The target is a bacterial Rieske domain-containing protein, or possibly one domain of it. The site combines its N-terminal loop and the following strand with nearby strand, loop and helix residues.

Target sequence: MTSSHSVRSTPTSHVVGRVDDLPPGSSTFVPVGKFGVGVYNVGGEFRAVTNYCPHRGGPLCVGRRYPVIEPSEPYQFEVSGEDEILKCPWHGWEFDLRDGVSEVGTKRIRMHRVRVEDGLVILEGV

The binder is a nanobody, with this starting sequence: DVQLVESGGGLVQPGGSLRLSCAASESGYLYYNTAWYRQGPGEQRELVAVIFNTGSTWYADSVKGRFTISRDNAKNMVYLLMSNLRPEDTAVYYCNRQGGLPWGQGTQVTVSS

Here is the predicted structure of the unmutated complex.
Amino acid sequence: MTSSHSVRSTPTSHVVGRVDDLPPGSSTFVPVGKFGVGVYNVGGEFRAVTNYCPHRGGPLCVGRRYPVIEPSEPYQFEVSGEDEILKCPWHGWEFDLRDGVSEVGTKRIRMHRVRVEDGLVILEGV
Amino acid sequence: DVQLVESGGGLVQPGGSLRLSCAASESGYLYYNTAWYRQGPGEQRELVAVIFNTGSTWYADSVKGRFTISRDNAKNMVYLLMSNLRPEDTAVYYCNRQGGLPWGQGTQVTVSS
Repeated sequence: MTSSHSVRSTPTSHVVGRVDDLPPGSSTFVPVGKFGVGVYNVGGEFRAVTNYCPHRGGPLCVGRRYPVIEPSEPYQFEVSGEDEILKCPWHGWEFDLRDGVSEVGTKRIRMHRVRVEDGLVILEGV
Repeated sequence: DVQLVESGGGLVQPGGSLRLSCAASESGYLYYNTAWYRQGPGEQRELVAVIFNTGSTWYADSVKGRFTISRDNAKNMVYLLMSNLRPEDTAVYYCNRQGGLPWGQGTQVTVSS
């Protein structure tokens, strides 16, 4: 076993931030790739999306986040609490950050892999 | 095209100090998350220290307490102050914005008794 734990460089990996600086509900923007990438903490899991709305190319990552509200029992609704819906500011299209699919299921946003290593959030594949 | 230039390396005895400098040809390029990496002979390039756009920092365990990363936005420079150097710190040191292209030529640090 080697004596040290190290974070290695690869051509498409990017250091986003410290995990401690990116708590649930937070996000940050990474200026890599053609449009940039927004990195979101959704309920303790990191999700990365290209700043490009597939509708008309709007700046998706400028948009606001919302929870999912679902019916459960008569006269009751459940709120997810993770603010997993990202709404594009141009025409209001909504996308679920967990899988990148529009609320109506017709479009998909570009998503990227994120990993955590040695307290760092690392964006892959851009 | 942005160019990155590392400088300040050299030969130093164990326990010595060096300050590395990182310059970019475009103003403001190093304002974003900027890191120092190092690569020893036959090894993969590894992350040493990061300074984030917020000003917060991160250090690899192997250098904590001995190395300090800092940024001077007015001069468009990032620095790595290395203290109490050890032979295992021998490597080519590179600065980079978040691990993306471009990479500079690096600066050699050799710690030898």

Nothing here was measured in the laboratory; structures and outcomes alike are computational predictions. Numbering is sequential along each chain and follows no antibody scheme. Every mutation is made in the binder, on the best design so far, called the reference.

## Trial 1: position 33

What happens on mutating asparagine 33 to tyrosine in CDR1?

The variant comes out far behind in the prediction. Binder Asn33 hydrogen-bonds to the backbone of target Val15 and Val16, while the tyrosine variant has no reliable placement. A short amide suits an exposed strand backbone, and a bulky ring probably cannot fit so close.

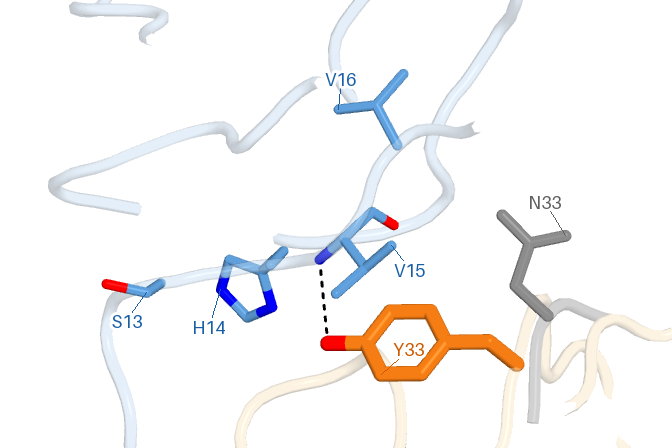
Asparagine 33 (old side chain, gray) to tyrosine (new side chain, orange), with target Ser13, His14, Val15 and Val16 in blue. The close-ups each come from a single predicted structure, whose polar contacts are dashed; a bond that most other predictions lack is treated as absent in the text.

## Trial 2: positions 52 and 99

How does phenylalanine 52 to isoleucine in CDR2 fare alongside glycine 99 to leucine in CDR3?

The pair brings a large predicted loss. Binder Phe52 rests against target Val15, Gly17 and Arg18, and binder Gly99 grazes the target around Ser13 and His14. The new contacts are uncertain. Losing a flat ring or crowding the glycine's space could each be responsible.

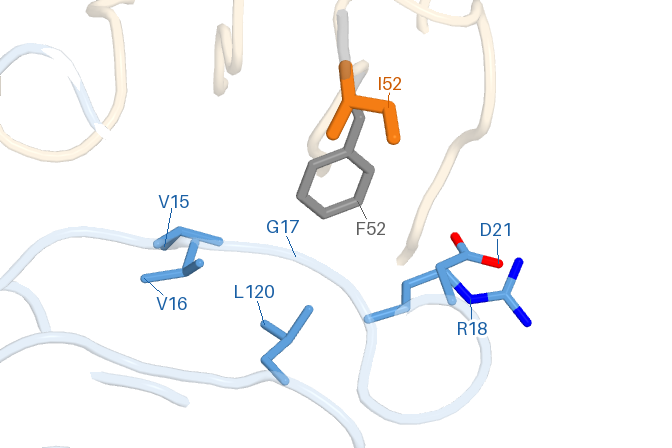
Phenylalanine 52 to isoleucine, overlaid on the reference pose near target Val15, Gly17 and Arg18.

## Trial 3: positions 52 and 56

What follows from phenylalanine 52 to tyrosine with serine 56 to methionine, both in CDR2?

The modelled interaction gets weaker. Tyrosine retains the ring that covers target Val15, but methionine cannot reproduce the hydrogen bond from binder Ser56 to Asp21 in a target helix. That loss is a plausible cause, although the variant cannot be placed with confidence and the tyrosine's hydroxyl may also interfere.

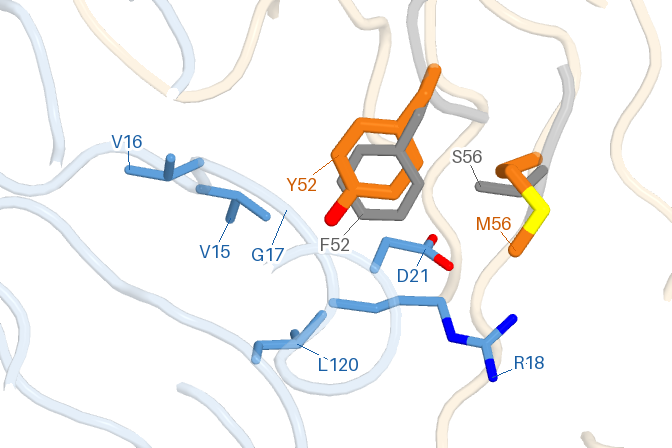
Phenylalanine 52 to tyrosine and serine 56 to methionine, overlaid on the reference pose near target Val15, Arg18 and Asp21.

## Trial 4: position 100

What does glycine 100 to histidine do in CDR3?

The prediction is essentially unchanged, and the reference stays. Binder Gly100 only brushes target His14, and the histidine finds no lasting partner, so its ring appears to add nothing. Elsewhere, binder Val50 loses its packing against target Val15 without evident cost.

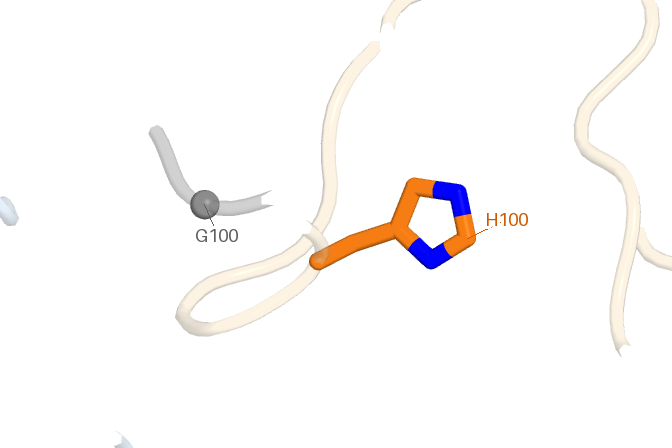
Glycine 100 to histidine, with the old binder overlaid on the new pose and no target residue near enough to draw.

## Trial 5: positions 52 and 97

How does the design respond to phenylalanine 52 to leucine plus arginine 97 to aspartate in CDR3?

The modelled interface deteriorates sharply, leaving no trustworthy arrangement. Leucine is hydrophobic but lacks the flat face that binder Phe52 lays over target Gly17. Binder Arg97 lightly touches target Pro31, and aspartate both shortens it and reverses its charge. The effects cannot be separated.

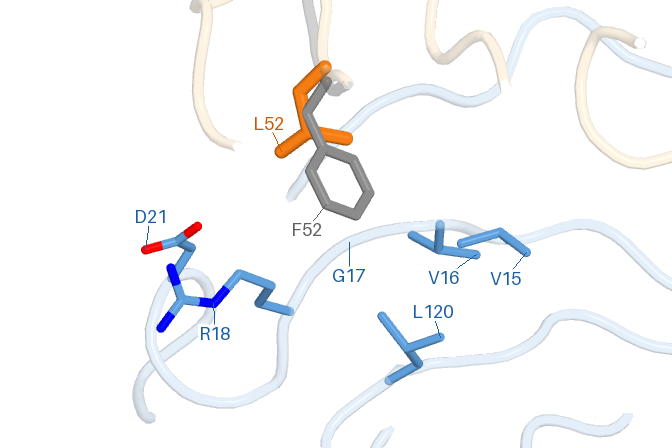
Phenylalanine 52 to leucine, overlaid on the reference pose beside target Val15, Gly17, Arg18 and Leu120.

## Trial 6: position 58

What is the effect of tryptophan 58 to methionine in CDR2?

The predicted loss is large. Binder Trp58 lies against target Val7, Asp118 and Leu120 and hydrogen-bonds to the Asp118 backbone, bridging distant parts of the target chain. With methionine, no dependable complex emerges. Its thin, flexible side chain has neither the indole's broad surface nor its donor NH, which probably explains the result.

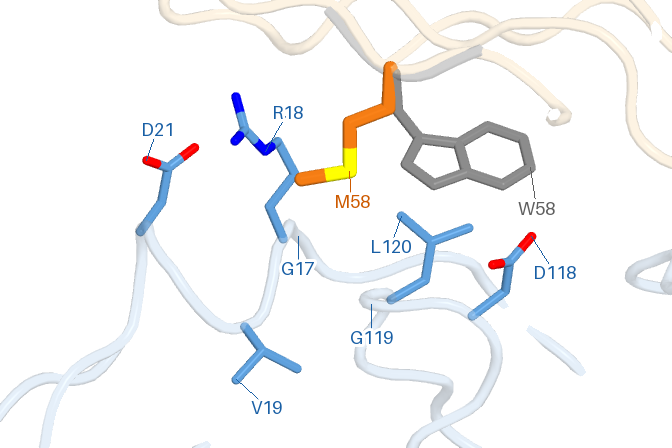
Tryptophan 58 to methionine, overlaid on the reference pose near target Asp118, Gly119 and Leu120.

## Trial 7: positions 56 and 57

Where do serine 56 to glycine and threonine 57 to tryptophan, neighbours in CDR2, leave the design?

It comes out behind in the prediction. Glycine removes the hydroxyl that bonds to target Asp21, while tryptophan adds bulk where binder Thr57 only skims target Arg18. Either could hurt, and the variant's placement is too uncertain to say more.

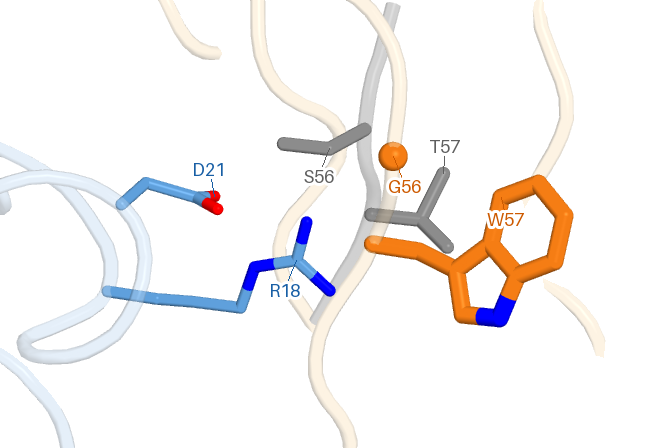
Serine 56 to glycine and threonine 57 to tryptophan, with target Arg18 and Asp21.

## Trial 8: positions 28 and 34

What comes of glycine 28 to asparagine together with threonine 34 to alanine in CDR1?

The result is a predicted gain, and both mutations enter the reference. Neither position holds a steady contact with the target before or after. Elsewhere, binder Arg97 gains a hydrogen bond to the backbone of target Pro31, binder Asn33 loses its bond to the backbone of target Val16, and binder Val50 stops packing against target Val15. These contacts do not clearly explain the gain. An indirect effect on loop shape is possible, and neither mutation can be credited alone.

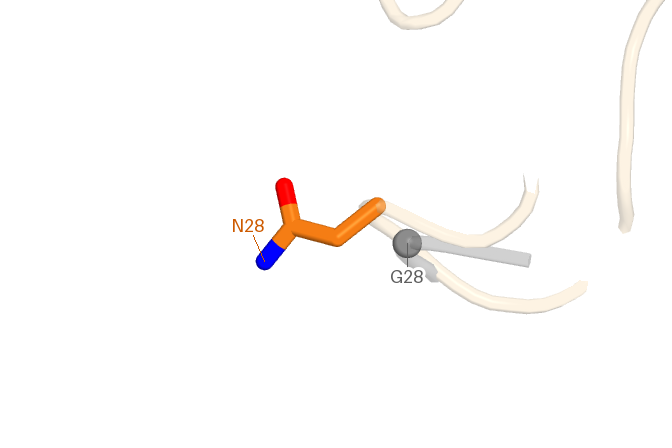
Glycine 28 to asparagine, with no target residue close enough to show.

## Trial 9: position 58

How does tryptophan 58 to tyrosine compare with the reference?

The modelled interaction weakens. Binder Tyr58 still packs against target Asp118 and Leu120 and hydrogen-bonds to Asp118, but the bond to that residue's backbone and the contact with target Val7 are gone. A new bond from the backbone of binder Thr57 to target Arg18 does not make up the difference. Together with methionine, this suggests that the indole's full span and donor position matter.

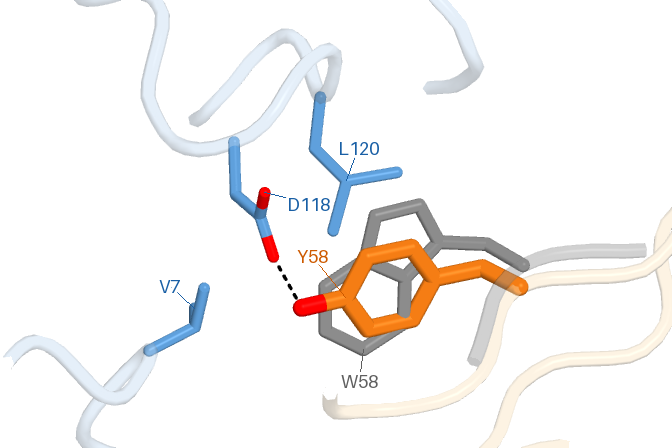
Tryptophan 58 to tyrosine, with target Val7, Asp118 and Leu120.

## Trial 10: position 100

What does the prediction make of glycine 100 to leucine?

The variant falls far behind, with no reliable placement. Binder Gly100 makes only glancing contact with target Ser13 and His14, so lost contacts do not explain this. Nor does size alone, since histidine is tolerated in the starting design. Leucine's branched shape may suit this loop poorly, or the CDR1 mutations may alter its surroundings.

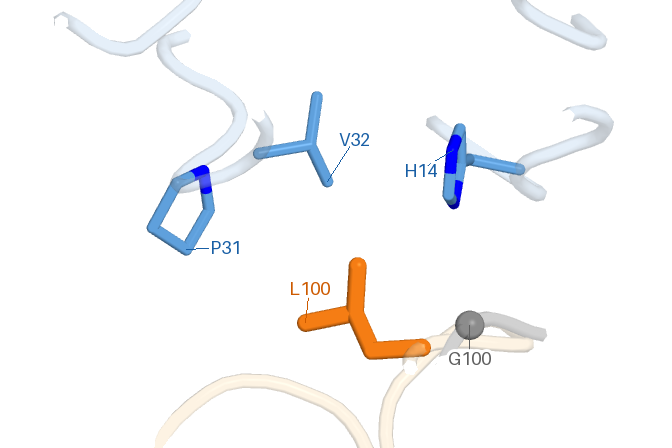
Glycine 100 to leucine, with target His14, Pro31 and Val32.

## Trial 11: positions 32 and 99

What happens when tyrosine 32 to histidine in CDR1 accompanies glycine 99 to lysine?

The modelled interface deteriorates greatly, and the new contacts cannot be established. Binder Tyr32 touches target Pro31 in the starting design but has no steady partner in this reference. Binder Gly99 skims target Ser9, Thr10, Ser13 and His14, where a long, charged side chain may not fit. Both substitutions of Gly99 come with another mutation, so this remains tentative.

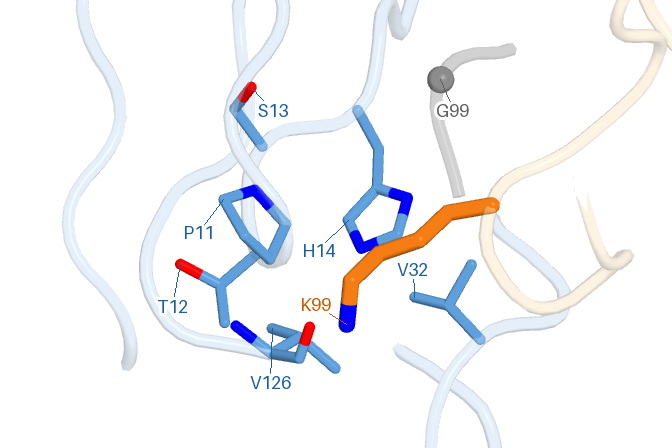
Glycine 99 to lysine, overlaid on the reference pose near target Pro11, Ser13 and His14.

## Trial 12: position 32

How does tyrosine 32 to arginine fare by itself?

It produces a large predicted loss and no convincing complex. Binder Tyr32 has no persistent target contact here, so the contacts offer no explanation. Its ring may support CDR1, or may suit the nonpolar surface around target Pro31 better than a flexible, charged chain.

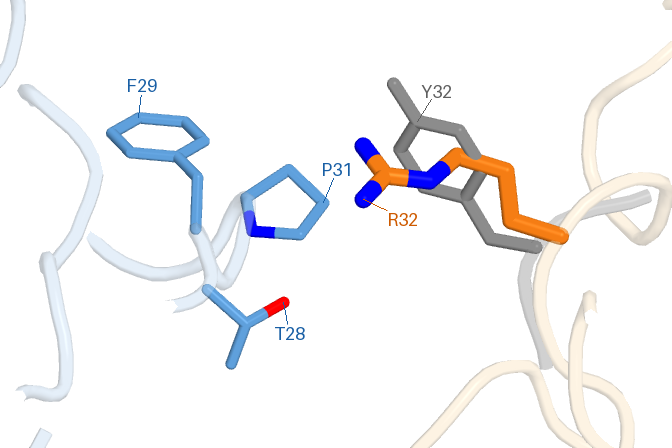
Tyrosine 32 to arginine, with target Thr28, Phe29 and Pro31.

## Trial 13: position 98

What results from glutamine 98 to serine in CDR3?

The modelled interface improves, and this variant becomes the reference. Binder Gln98 packs against target Val15 and bonds to its backbone through both side chain and main chain. Serine keeps the main-chain bond and now packs against and hydrogen-bonds to target His14. Binder Tyr32 also gains packing with target Val30 and Pro31, and binder Asn33 gains a bond to the backbone of target Val15. The shorter side chain may let CDR1 settle against the target.

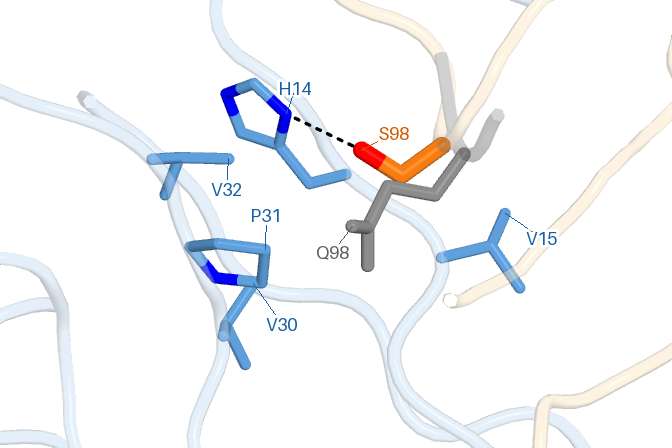
Glutamine 98 to serine, with target His14, Val15, Val30 and Pro31.

## Trial 14: position 98

What is the outcome of serine 98 to threonine?

The two designs come out about level in the prediction, so serine stays. Threonine preserves the contacts with target His14 and the main-chain bond to target Val15. It also reaches target Val32, presumably through its extra methyl group, while binder Asn33 loses its bond to the Val15 backbone. These changes may offset each other.

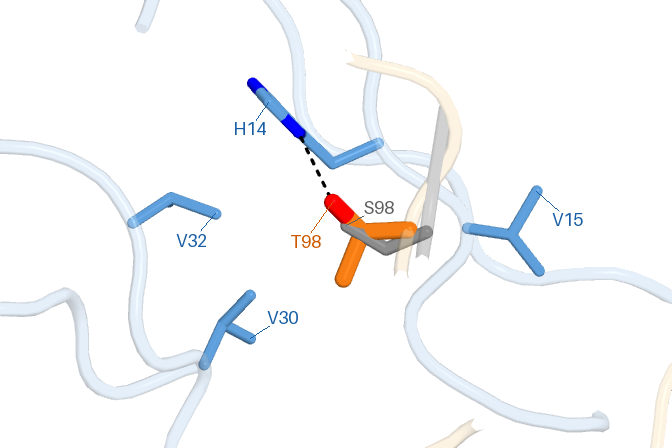
Serine 98 to threonine, with target His14, Val15, Val30 and Val32.

## Trial 15: positions 56 and 98

How do serine 56 to threonine and serine 98 to arginine perform together?

The modelled interaction gets much weaker, with no well-defined pose. Threonine retains a hydroxyl that could still reach target Asp21. Arginine is far longer than the serine beside target His14 and Val15, making crowding there a reasonable suspicion, but neither mutation is tested alone.

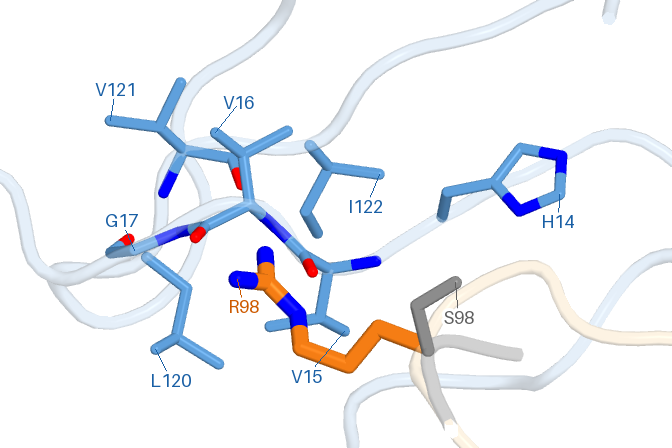
Serine 98 to arginine, overlaid on the reference pose near target His14, Val15 and Val16.

## Trial 16: position 98

What follows from serine 98 to alanine?

There is no appreciable predicted change, and the reference keeps serine. Alanine gives up the side-chain contacts with target His14 but preserves the main-chain bond to target Val15. The backbone of binder Gly99 picks up a bond to His14, while binder Arg45 stops packing against target Ser9. The hydroxyl therefore looks dispensable, suggesting that serine's advantage over glutamine lies mainly in its size.

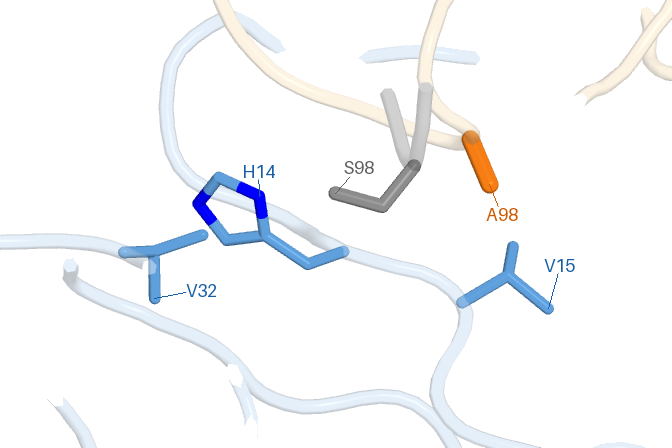
Serine 98 to alanine, with target His14, Val15 and Val32.

## Trial 17: positions 32 and 33

What do tyrosine 32 to leucine and asparagine 33 to leucine do in CDR1?

The pair comes out far behind in the prediction. Binder Leu32 loses the tyrosine's packing with target Val30 and Pro31. Binder Leu33 touches target Val15, but its side chain cannot make asparagine's bonds to the backbone of Val15 and Val16.

The whole binder also shifts. Its Leu47 and Val50 now meet target Val15, and its Tyr37 leaves target Ser9 to bond with the Ser13 backbone. Hydrogen bonds from binder Gln44 to target Arg8 and from binder Arg45 to target Ser9 disappear. The added hydrophobic contact apparently cannot replace the directional bonds that align the chains.

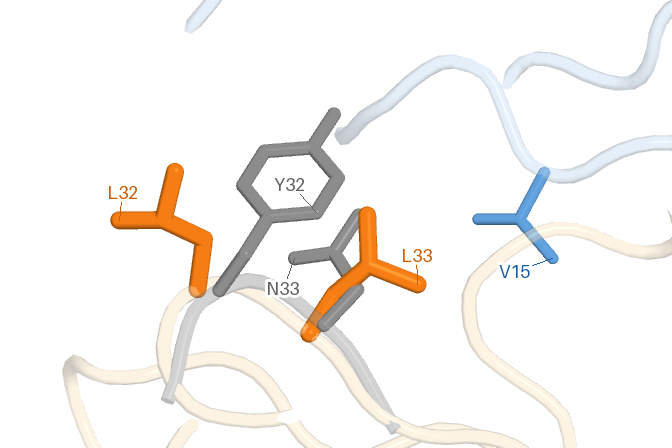
Tyrosine 32 to leucine and asparagine 33 to leucine beside target Val15, with the old binder overlaid on the new pose.

## The resulting design

The best design is that of trial 13, carrying glycine 28 to asparagine, threonine 34 to alanine and glutamine 98 to serine. It comes out far ahead of the start in the prediction, with moderate confidence in its modelled interface.

Final sequence: DVQLVESGGGLVQPGGSLRLSCAASESNYLYYNAAWYRQGPGEQRELVAVIFNTGSTWYADSVKGRFTISRDNAKNMVYLLMSNLRPEDTAVYYCNRSGGLPWGQGTQVTVSS

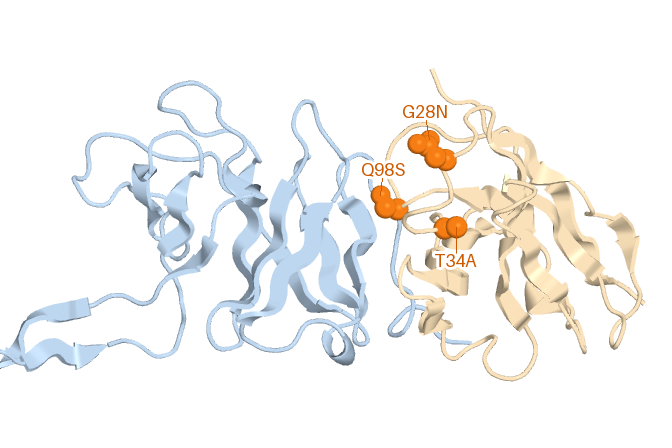
The whole final complex, with the target pale blue, the binder pale orange and side chains that differ from the start as orange spheres.

## What this target wants

The predictions favor a binder that satisfies the target's exposed backbone. Binder framework residues Arg45 and Leu47 pair through their main chains with target Ser9 and Val7. The short amide of binder Asn33 meets the backbone of target Val15 and Val16, and binder Arg97 reaches that of target Pro31. Binder position 98 pairs with target Val15 and does best when small, with serine, threonine and alanine about equal.

Around these bonds, the predictions favor particular binder aromatics: Trp58 across target Val7 and Leu120, Tyr32 against target Val30 and Pro31, and Phe52 over target Val15 to Arg18. A small hydroxyl at binder position 56 suits target Asp21. Support for keeping binder Phe52, Ser56, Arg97 and Gly99 comes only from paired mutations, as does support for adopting Asn28 and Ala34.

The changes to avoid, by these predictions, are bulky replacements for Asn33, smaller ones for Trp58, arginine at 32, leucine at 100 and, less certainly, long side chains at 98 or 99.